# Nanobody substitutions against a helix-turn-helix transcriptional regulator

The target is a helix-turn-helix transcriptional regulator from Staphylococcaceae.

Target sequence: MSVAIKKMAFKFSIVKKGWNVKQLAEQVPMDYVYLNKIINGKANPSDLMAIKIANALNVDVSEIFEMKEKV

Starting nanobody, numbered sequentially along the chain: EVQLVESGGGLVQPGGSLTLSCAASGSSFIIDVMAWYRQAPGKKRELVAGIGSDGRAYYMDSVKGRFTISRDNAKNSVYLQMNSLRAEDTAVYYCAAAGEGRPLSEGDLEYWGQGTLVTVSS

Predicted structure:
Amino acid sequence: MSVAIKKMAFKFSIVKKGWNVKQLAEQVPMDYVYLNKIINGKANPSDLMAIKIANALNVDVSEIFEMKEKV
Amino acid sequence: EVQLVESGGGLVQPGGSLTLSCAASGSSFIIDVMAWYRQAPGKKRELVAGIGSDGRAYYMDSVKGRFTISRDNAKNSVYLQMNSLRAEDTAVYYCAAAGEGRPLSEGDLEYWGQGTLVTVSS
């Protein structure tokens, strides 16, 4: 199942960490190009991947991803 | 190669409890996130709960307060304690895991068990 990013909540979380997107990709870890696609809404990660990203940012996954399936 | 095996499913009355277990096996593989999903007849498979390697847990609203996810990193195992079970919790429950590698696309380094049936009925 794939989930959509909450772009503004994501921006708050990464700024709070003091990271840029490249640094986040190293911390997850995950491919930078793929992460960038997720952030820009060009790819929707699975629930598992969304949890990995949220854990790297030390936030609950529902704060930065819409965990309900899009209609 | 990572293999996930679920156990602990069964028949239980409403208000009852069950504990599901999932053991991950495979050489040299490090599991980052483990999760439980469920699929009721005629429904899409849905996330129930997830847990990171540091023990941070996430729960869907429908199970929050009734279910508890936990893990044992030394055994590469995840558990789901299900309390106050309801008929709508009837489903096949699947264990899933994401490895610590660098995924390149959706589904990369993600692994699934074959499922264990939980039936909540009078």

All structures here are computed models, and all binding outcomes are predictions, not measurements.

## The CDR3 and CDR1 loops

Binder Arg102, in CDR3, forms a salt bridge with target Glu26 and lies against target Pro29 and Met30. Is the R102D mutant predicted to bind more strongly?

Result: No, it is predicted to be far weaker, with no reliable pose. Aspartate probably lacks the necessary reach and repels target Glu26. The starting design remains the template, the best design so far, which changes only when a mutant beats it.

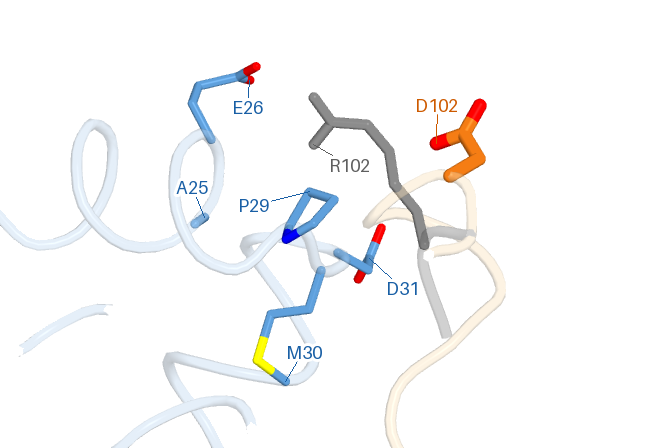
R102D overlaid on the template's pose near target Glu26, Pro29 and Met30, with the old side chain gray, the new one orange and target residues blue. Here and below, any dashes link polar atoms that lie close in one sampled model; the text counts only contacts that most of the models share.

Binder Asp32, in CDR1, rests against target Lys52 and forms a salt bridge with it. Is D32S an upgrade over the template?

Result: Yes, it is a predicted upgrade, and D32S joins the template. Serine only grazes target Lys52, while binder Met60 and Ala98 lose contact with target Met67 and Lys52, respectively. These losses do not explain the gain, but they suggest the salt bridge is dispensable.

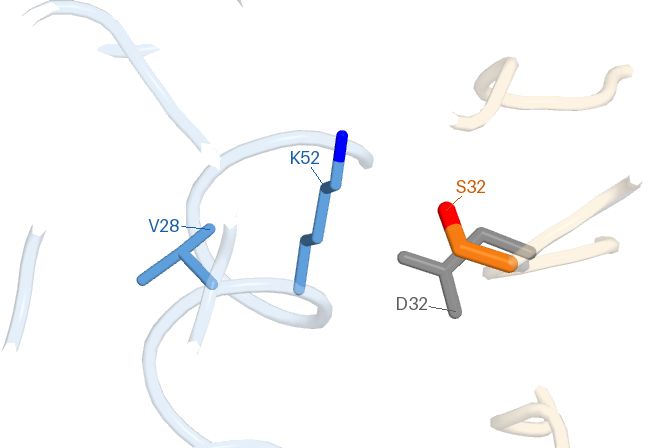
D32S beside target Val28 and Lys52.

With Ser32 in the binder, its Arg102 still pairs with target Glu26 and touches target Pro29 and Met30. How does R102D affect recognition now?

Result: Predicted recognition suffers badly, and no dependable pose emerges. The likely cause is again a short acid replacing a long, positive side chain.

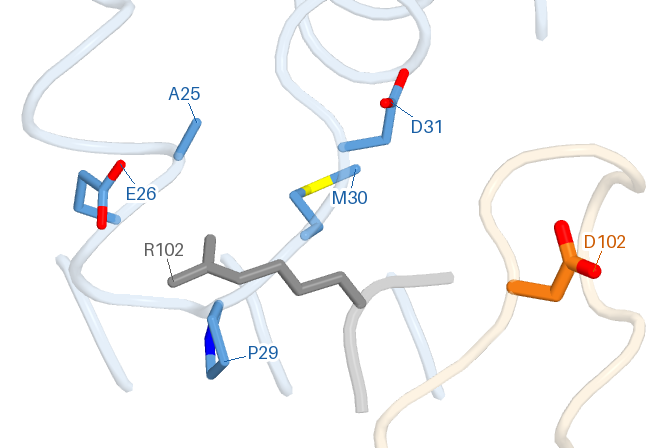
R102D overlaid on the template's pose near target Glu26, Pro29 and Met30.

Binder Val33, in CDR1, nestles against target Ile51 and Lys52. Would V33Q be a gain or a loss for binding?

Result: A large predicted loss, with no convincing placement on the target. This spot probably suits a compact, nonpolar side chain, whereas glutamine is longer and polar.

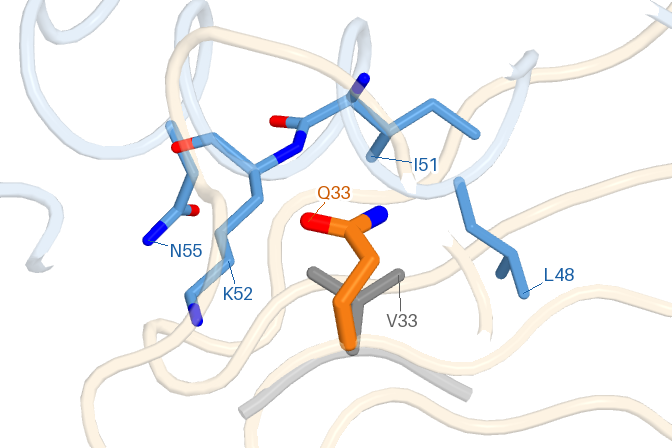
V33Q overlaid on the template's pose near target Leu48, Ile51 and Lys52.

Binder Pro103, in CDR3, sits against target Met30 and Met49 and shares a backbone-to-backbone hydrogen bond with target Asp31. Is the P103D mutant expected to be a stronger binder?

Result: No, it is expected to be much weaker, and its pose is uncertain. Proline's ring plausibly both shapes the loop and gives the methionines a nonpolar partner.

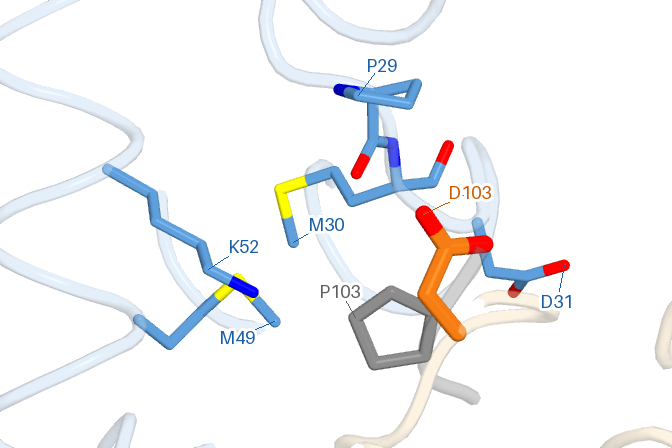
P103D beside target Met30, Asp31 and Met49.

## The CDR2 and CDR1 contacts

Binder Arg56, in CDR2, lies along target Asn58 and Val59. Is R56S an upgrade?

Result: No, it is a steep predicted downgrade, without a trustworthy pose. Serine is probably too short to cover the same surface.

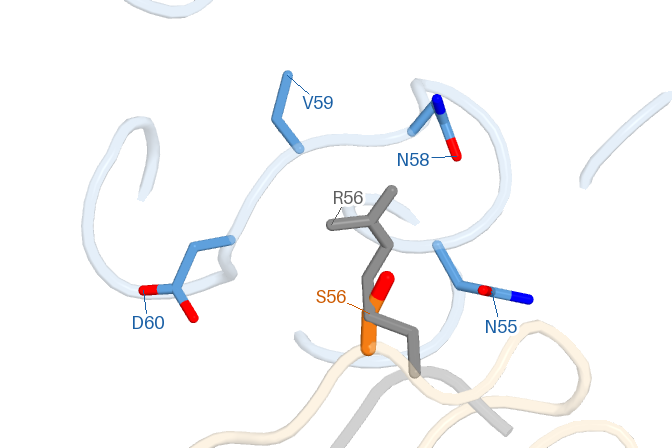
R56S beside target Asn58, Val59 and Asp60.

Binder Tyr58, also in CDR2, leans on target Val61 and Met67. What does Y58D do to recognition?

Result: Modelled recognition suffers severely, and the binder cannot be placed with confidence. A small, charged group is likely a poor substitute for an aromatic ring on this nonpolar patch.

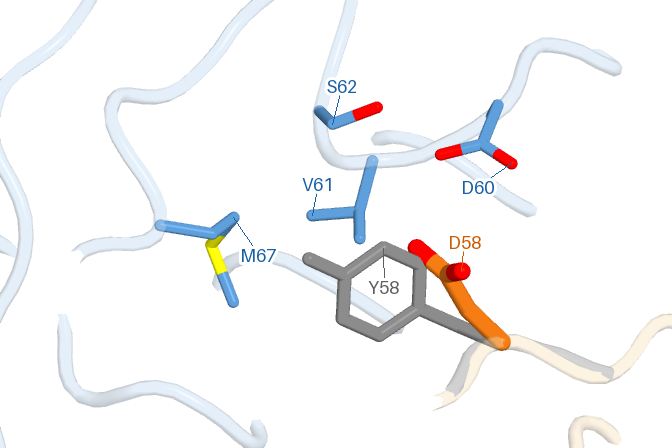
Y58D overlaid on the template's pose near target Asp60, Val61 and Met67.

Back in CDR1, binder Val33 touches target Ile51 and Lys52. Would V33R be a gain or a loss?

Result: A heavy loss in predicted binding, with no reliable pose. Like glutamine, arginine seems too long and polar here, and its charge may also repel target Lys52.

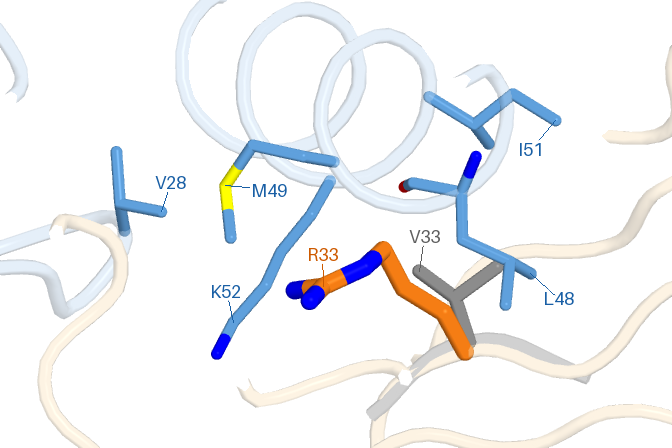
V33R overlaid on the template's pose near target Leu48, Ile51 and Lys52.

Y58H changes the binder ring that meets target Val61 and Met67. Is this mutant predicted to bind more strongly?

Result: No, it is predicted to be weaker, though the drop is smaller than with aspartate. Histidine touches target Ile51, Asp60 and Val61, and hydrogen-bonds to target Asn55 and the Val61 backbone, but no longer meets target Met67. Binder Ala98 gains contact with target Leu48, while binder Met60 parts from target Glu69. The new polar bonds apparently cannot make up for tyrosine's larger ring.

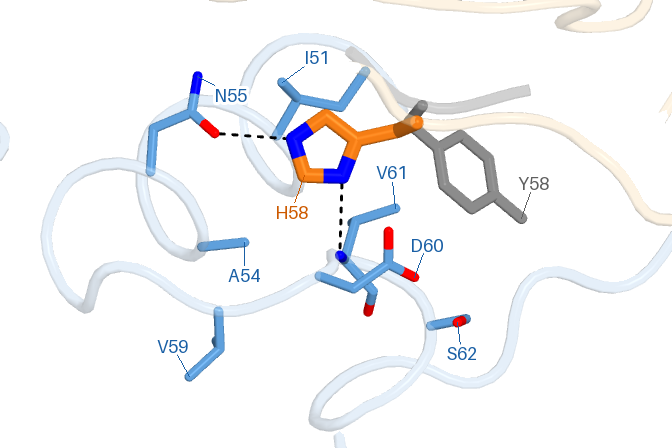
Y58H beside target Ile51, Asn55, Asp60 and Val61.

R56E reverses the charge of binder Arg56, which rests on target Asn58 and Val59. Is it an upgrade over the template?

Result: No, it is a major computed downgrade, and the pose is unresolved. As with serine, losing arginine's reach may be the problem, here compounded by an acid near target Asp60.

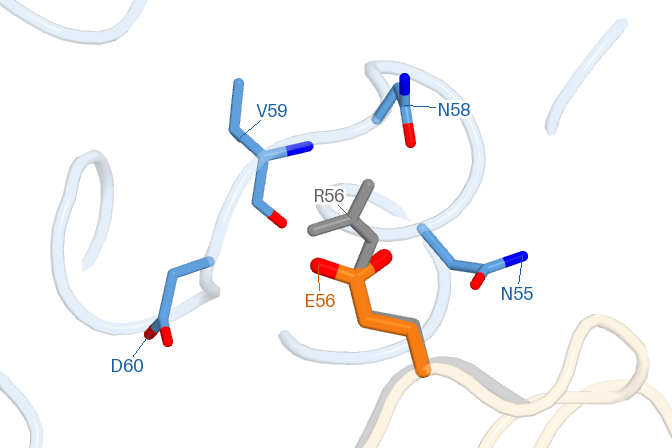
R56E overlaid on the template's pose near target Asn58, Val59 and Asp60.

## Around target Asp31 and Asn58

Binder Leu104, in CDR3, lies against target Asp31. How does L104N affect recognition?

Result: Predicted recognition improves greatly, and the template becomes D32S+L104N. Asparagine keeps the contact with target Asp31. Over in CDR2, binder Ser53 gains backbone and side-chain hydrogen bonds to target Asn55, and binder Asp54 gains one to target Asn58. Binder Tyr37, in the framework, stops resting against target Asp47. A polar amide probably suits an acidic neighbour better than leucine does, and the distant changes may reflect a small shift in the binder's seating.

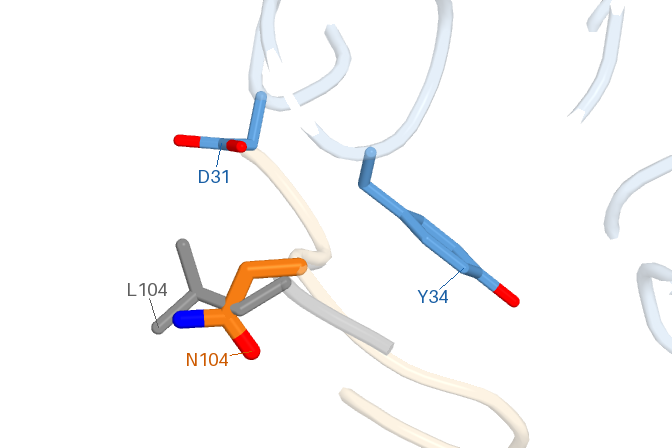
L104N beside target Asp31 and Tyr34.

Binder Asp54, in CDR2, now hydrogen-bonds to target Asn58. Would D54Y be a gain or a loss?

Result: A predicted loss. Tyrosine lies against target Asn55 and gives up the bond to target Asn58, although binder Arg56 gains one to that residue. A short hydrogen-bond acceptor seems to fit better than a bulky ring.

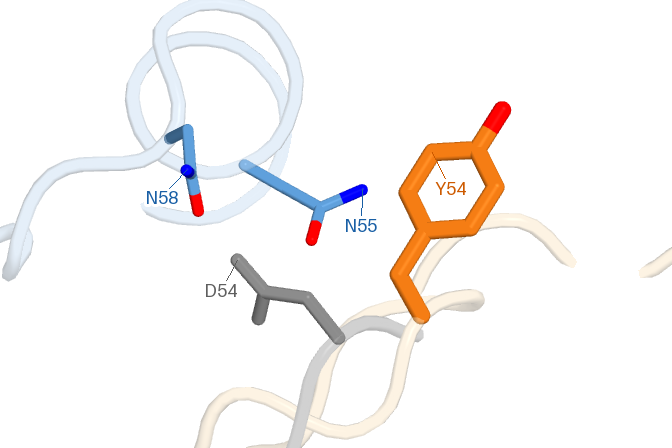
D54Y beside target Asn55 and Asn58.

## CDR3 around target Met30

Binder Pro103 still touches target Met30 and Met49, with its backbone bonded to that of target Asp31. Is the P103N mutant expected to bind more strongly?

Result: No, its expected binding is far weaker. Asparagine merely brushes target Asp31. Binder Arg102 also loses its hydrogen bond to the target Ala25 backbone and its contact with target Met30, and binder Glu106 loses its backbone hydrogen bond to target Tyr34. Since neutral asparagine and charged aspartate both fare poorly, proline's shape probably supports this whole stretch.

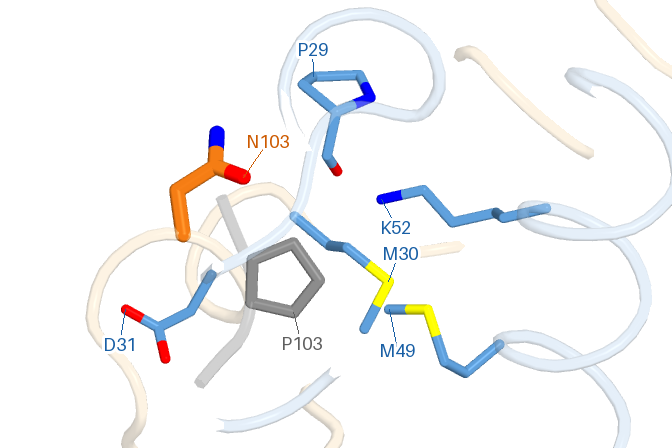
P103N beside target Met30, Asp31 and Met49.

In this template, binder Arg102 hydrogen-bonds to the target Ala25 backbone and lies across target Glu26, Pro29 and Met30. Is R102Y an upgrade?

Result: No, it is a large predicted downgrade, with no dependable pose. Size alone seems insufficient, as tyrosine lacks arginine's flexibility and positive tip.

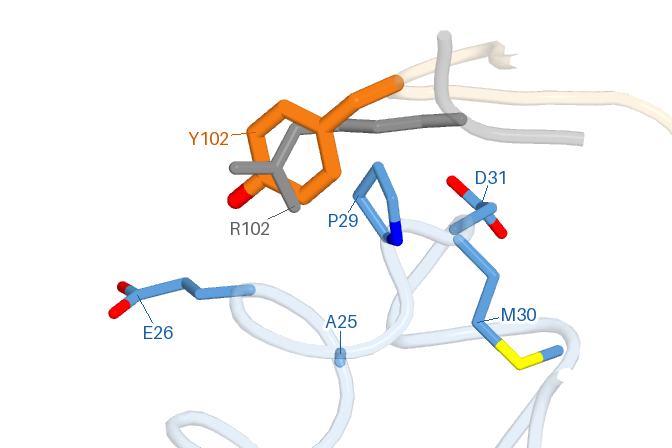
R102Y beside target Ala25, Glu26, Pro29 and Met30.

Binder Arg102 meets target Ala25, Glu26, Pro29 and Met30 without its earlier salt bridge. What does R102D do to recognition in this setting?

Result: Computed recognition again suffers greatly, and the pose is uncertain. Arginine's value therefore seems to extend beyond that salt bridge, to its reach and hydrogen bonding.

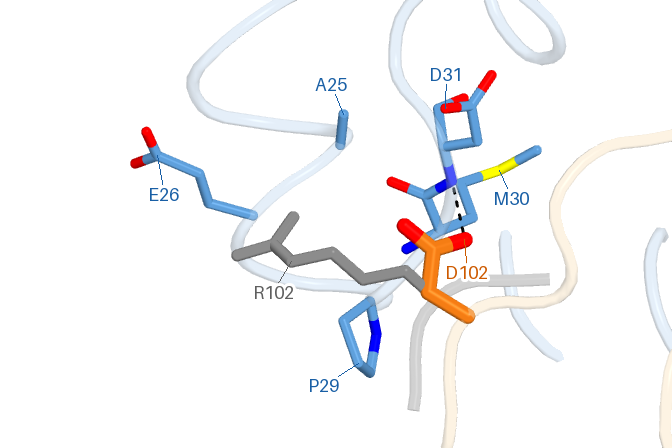
R102D beside target Ala25, Glu26, Pro29 and Met30.

## CDR2 along target Asn55 to Asp60

Binder Arg56 lies along target Asn58 and Val59, now with a hydrogen bond to the Asn58 backbone and a salt bridge to target Asp60. Would R56V be a gain or a loss?

Result: A large predicted loss, with no convincing pose. Valine's side chain can form neither polar link. Together with serine and glutamate, it suggests a need for both length and positive charge.

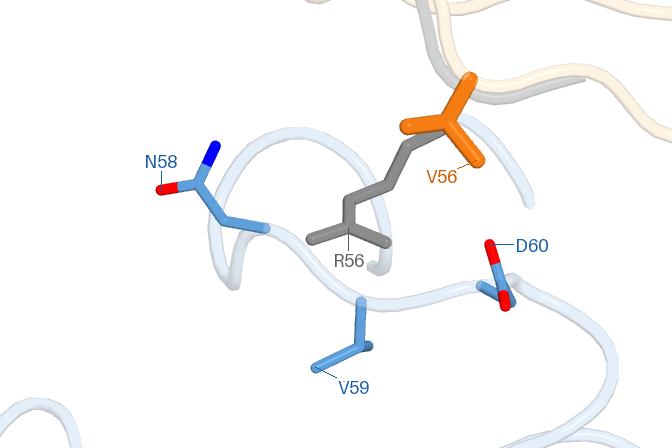
R56V overlaid on the template's pose near target Asn58, Val59 and Asp60.

Binder Ser53 hydrogen-bonds to target Asn55 through both backbone and side chain. Is the S53A mutant predicted to be a stronger binder?

Result: No, it is predicted to be much weaker. Alanine hardly reaches target Asn55, binder Asp54 loses its bond to target Asn58, and binder Glu110 parts from target Met49. Binder Tyr37 regains contact with target Asp47, and binder Arg56 adds a hydrogen bond to target Asn58. The serine hydroxyl probably anchors the local hydrogen-bond network.

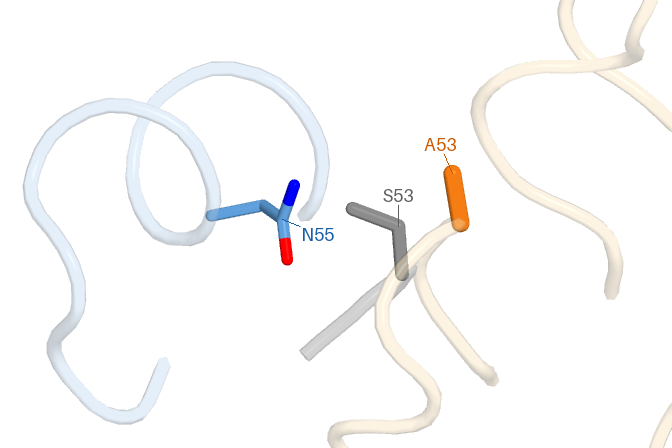
S53A beside target Asn55.

## The whole interface

The best design overall is D32S+L104N, which has a confidently modelled interface and is predicted to bind far better than the starting nanobody.

Final sequence: EVQLVESGGGLVQPGGSLTLSCAASGSSFIISVMAWYRQAPGKKRELVAGIGSDGRAYYMDSVKGRFTISRDNAKNSVYLQMNSLRAEDTAVYYCAAAGEGRPNSEGDLEYWGQGTLVTVSS

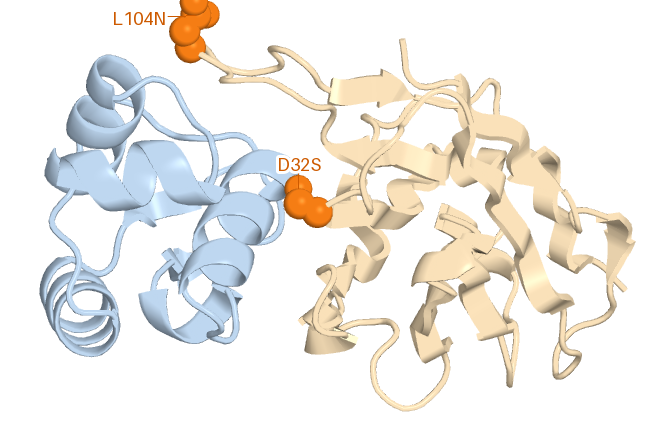
The final complex, with the target pale blue, the binder pale orange and the D32S+L104N side chains as orange spheres.

In the binder's CDR3, the predictions favor long, positive Arg102 near target Ala25 and Glu26, and rigid, nonpolar Pro103 against target Met30 and Met49. At binder position 104, beside target Asp31, they prefer polar asparagine to leucine.

In CDR2, they favor short hydrogen-bonding side chains, binder Ser53 and Asp54, facing target Asn55 and Asn58. They also favor long, positive binder Arg56 reaching target Asp60, and aromatic binder Tyr58 on target Val61 and Met67. In CDR1, they prefer compact, nonpolar binder Val33 against target Leu48, Ile51 and Lys52, with serine over aspartate at binder position 32.

The predictions argue against acids at binder positions 56, 58, 102 and 103, long polar side chains at 33, tyrosine at 54 or 102, and removing the hydroxyl at 53. Above all, they favor keeping binder Val33, Arg56, Arg102 and Pro103, where every replacement tried carries a large predicted cost.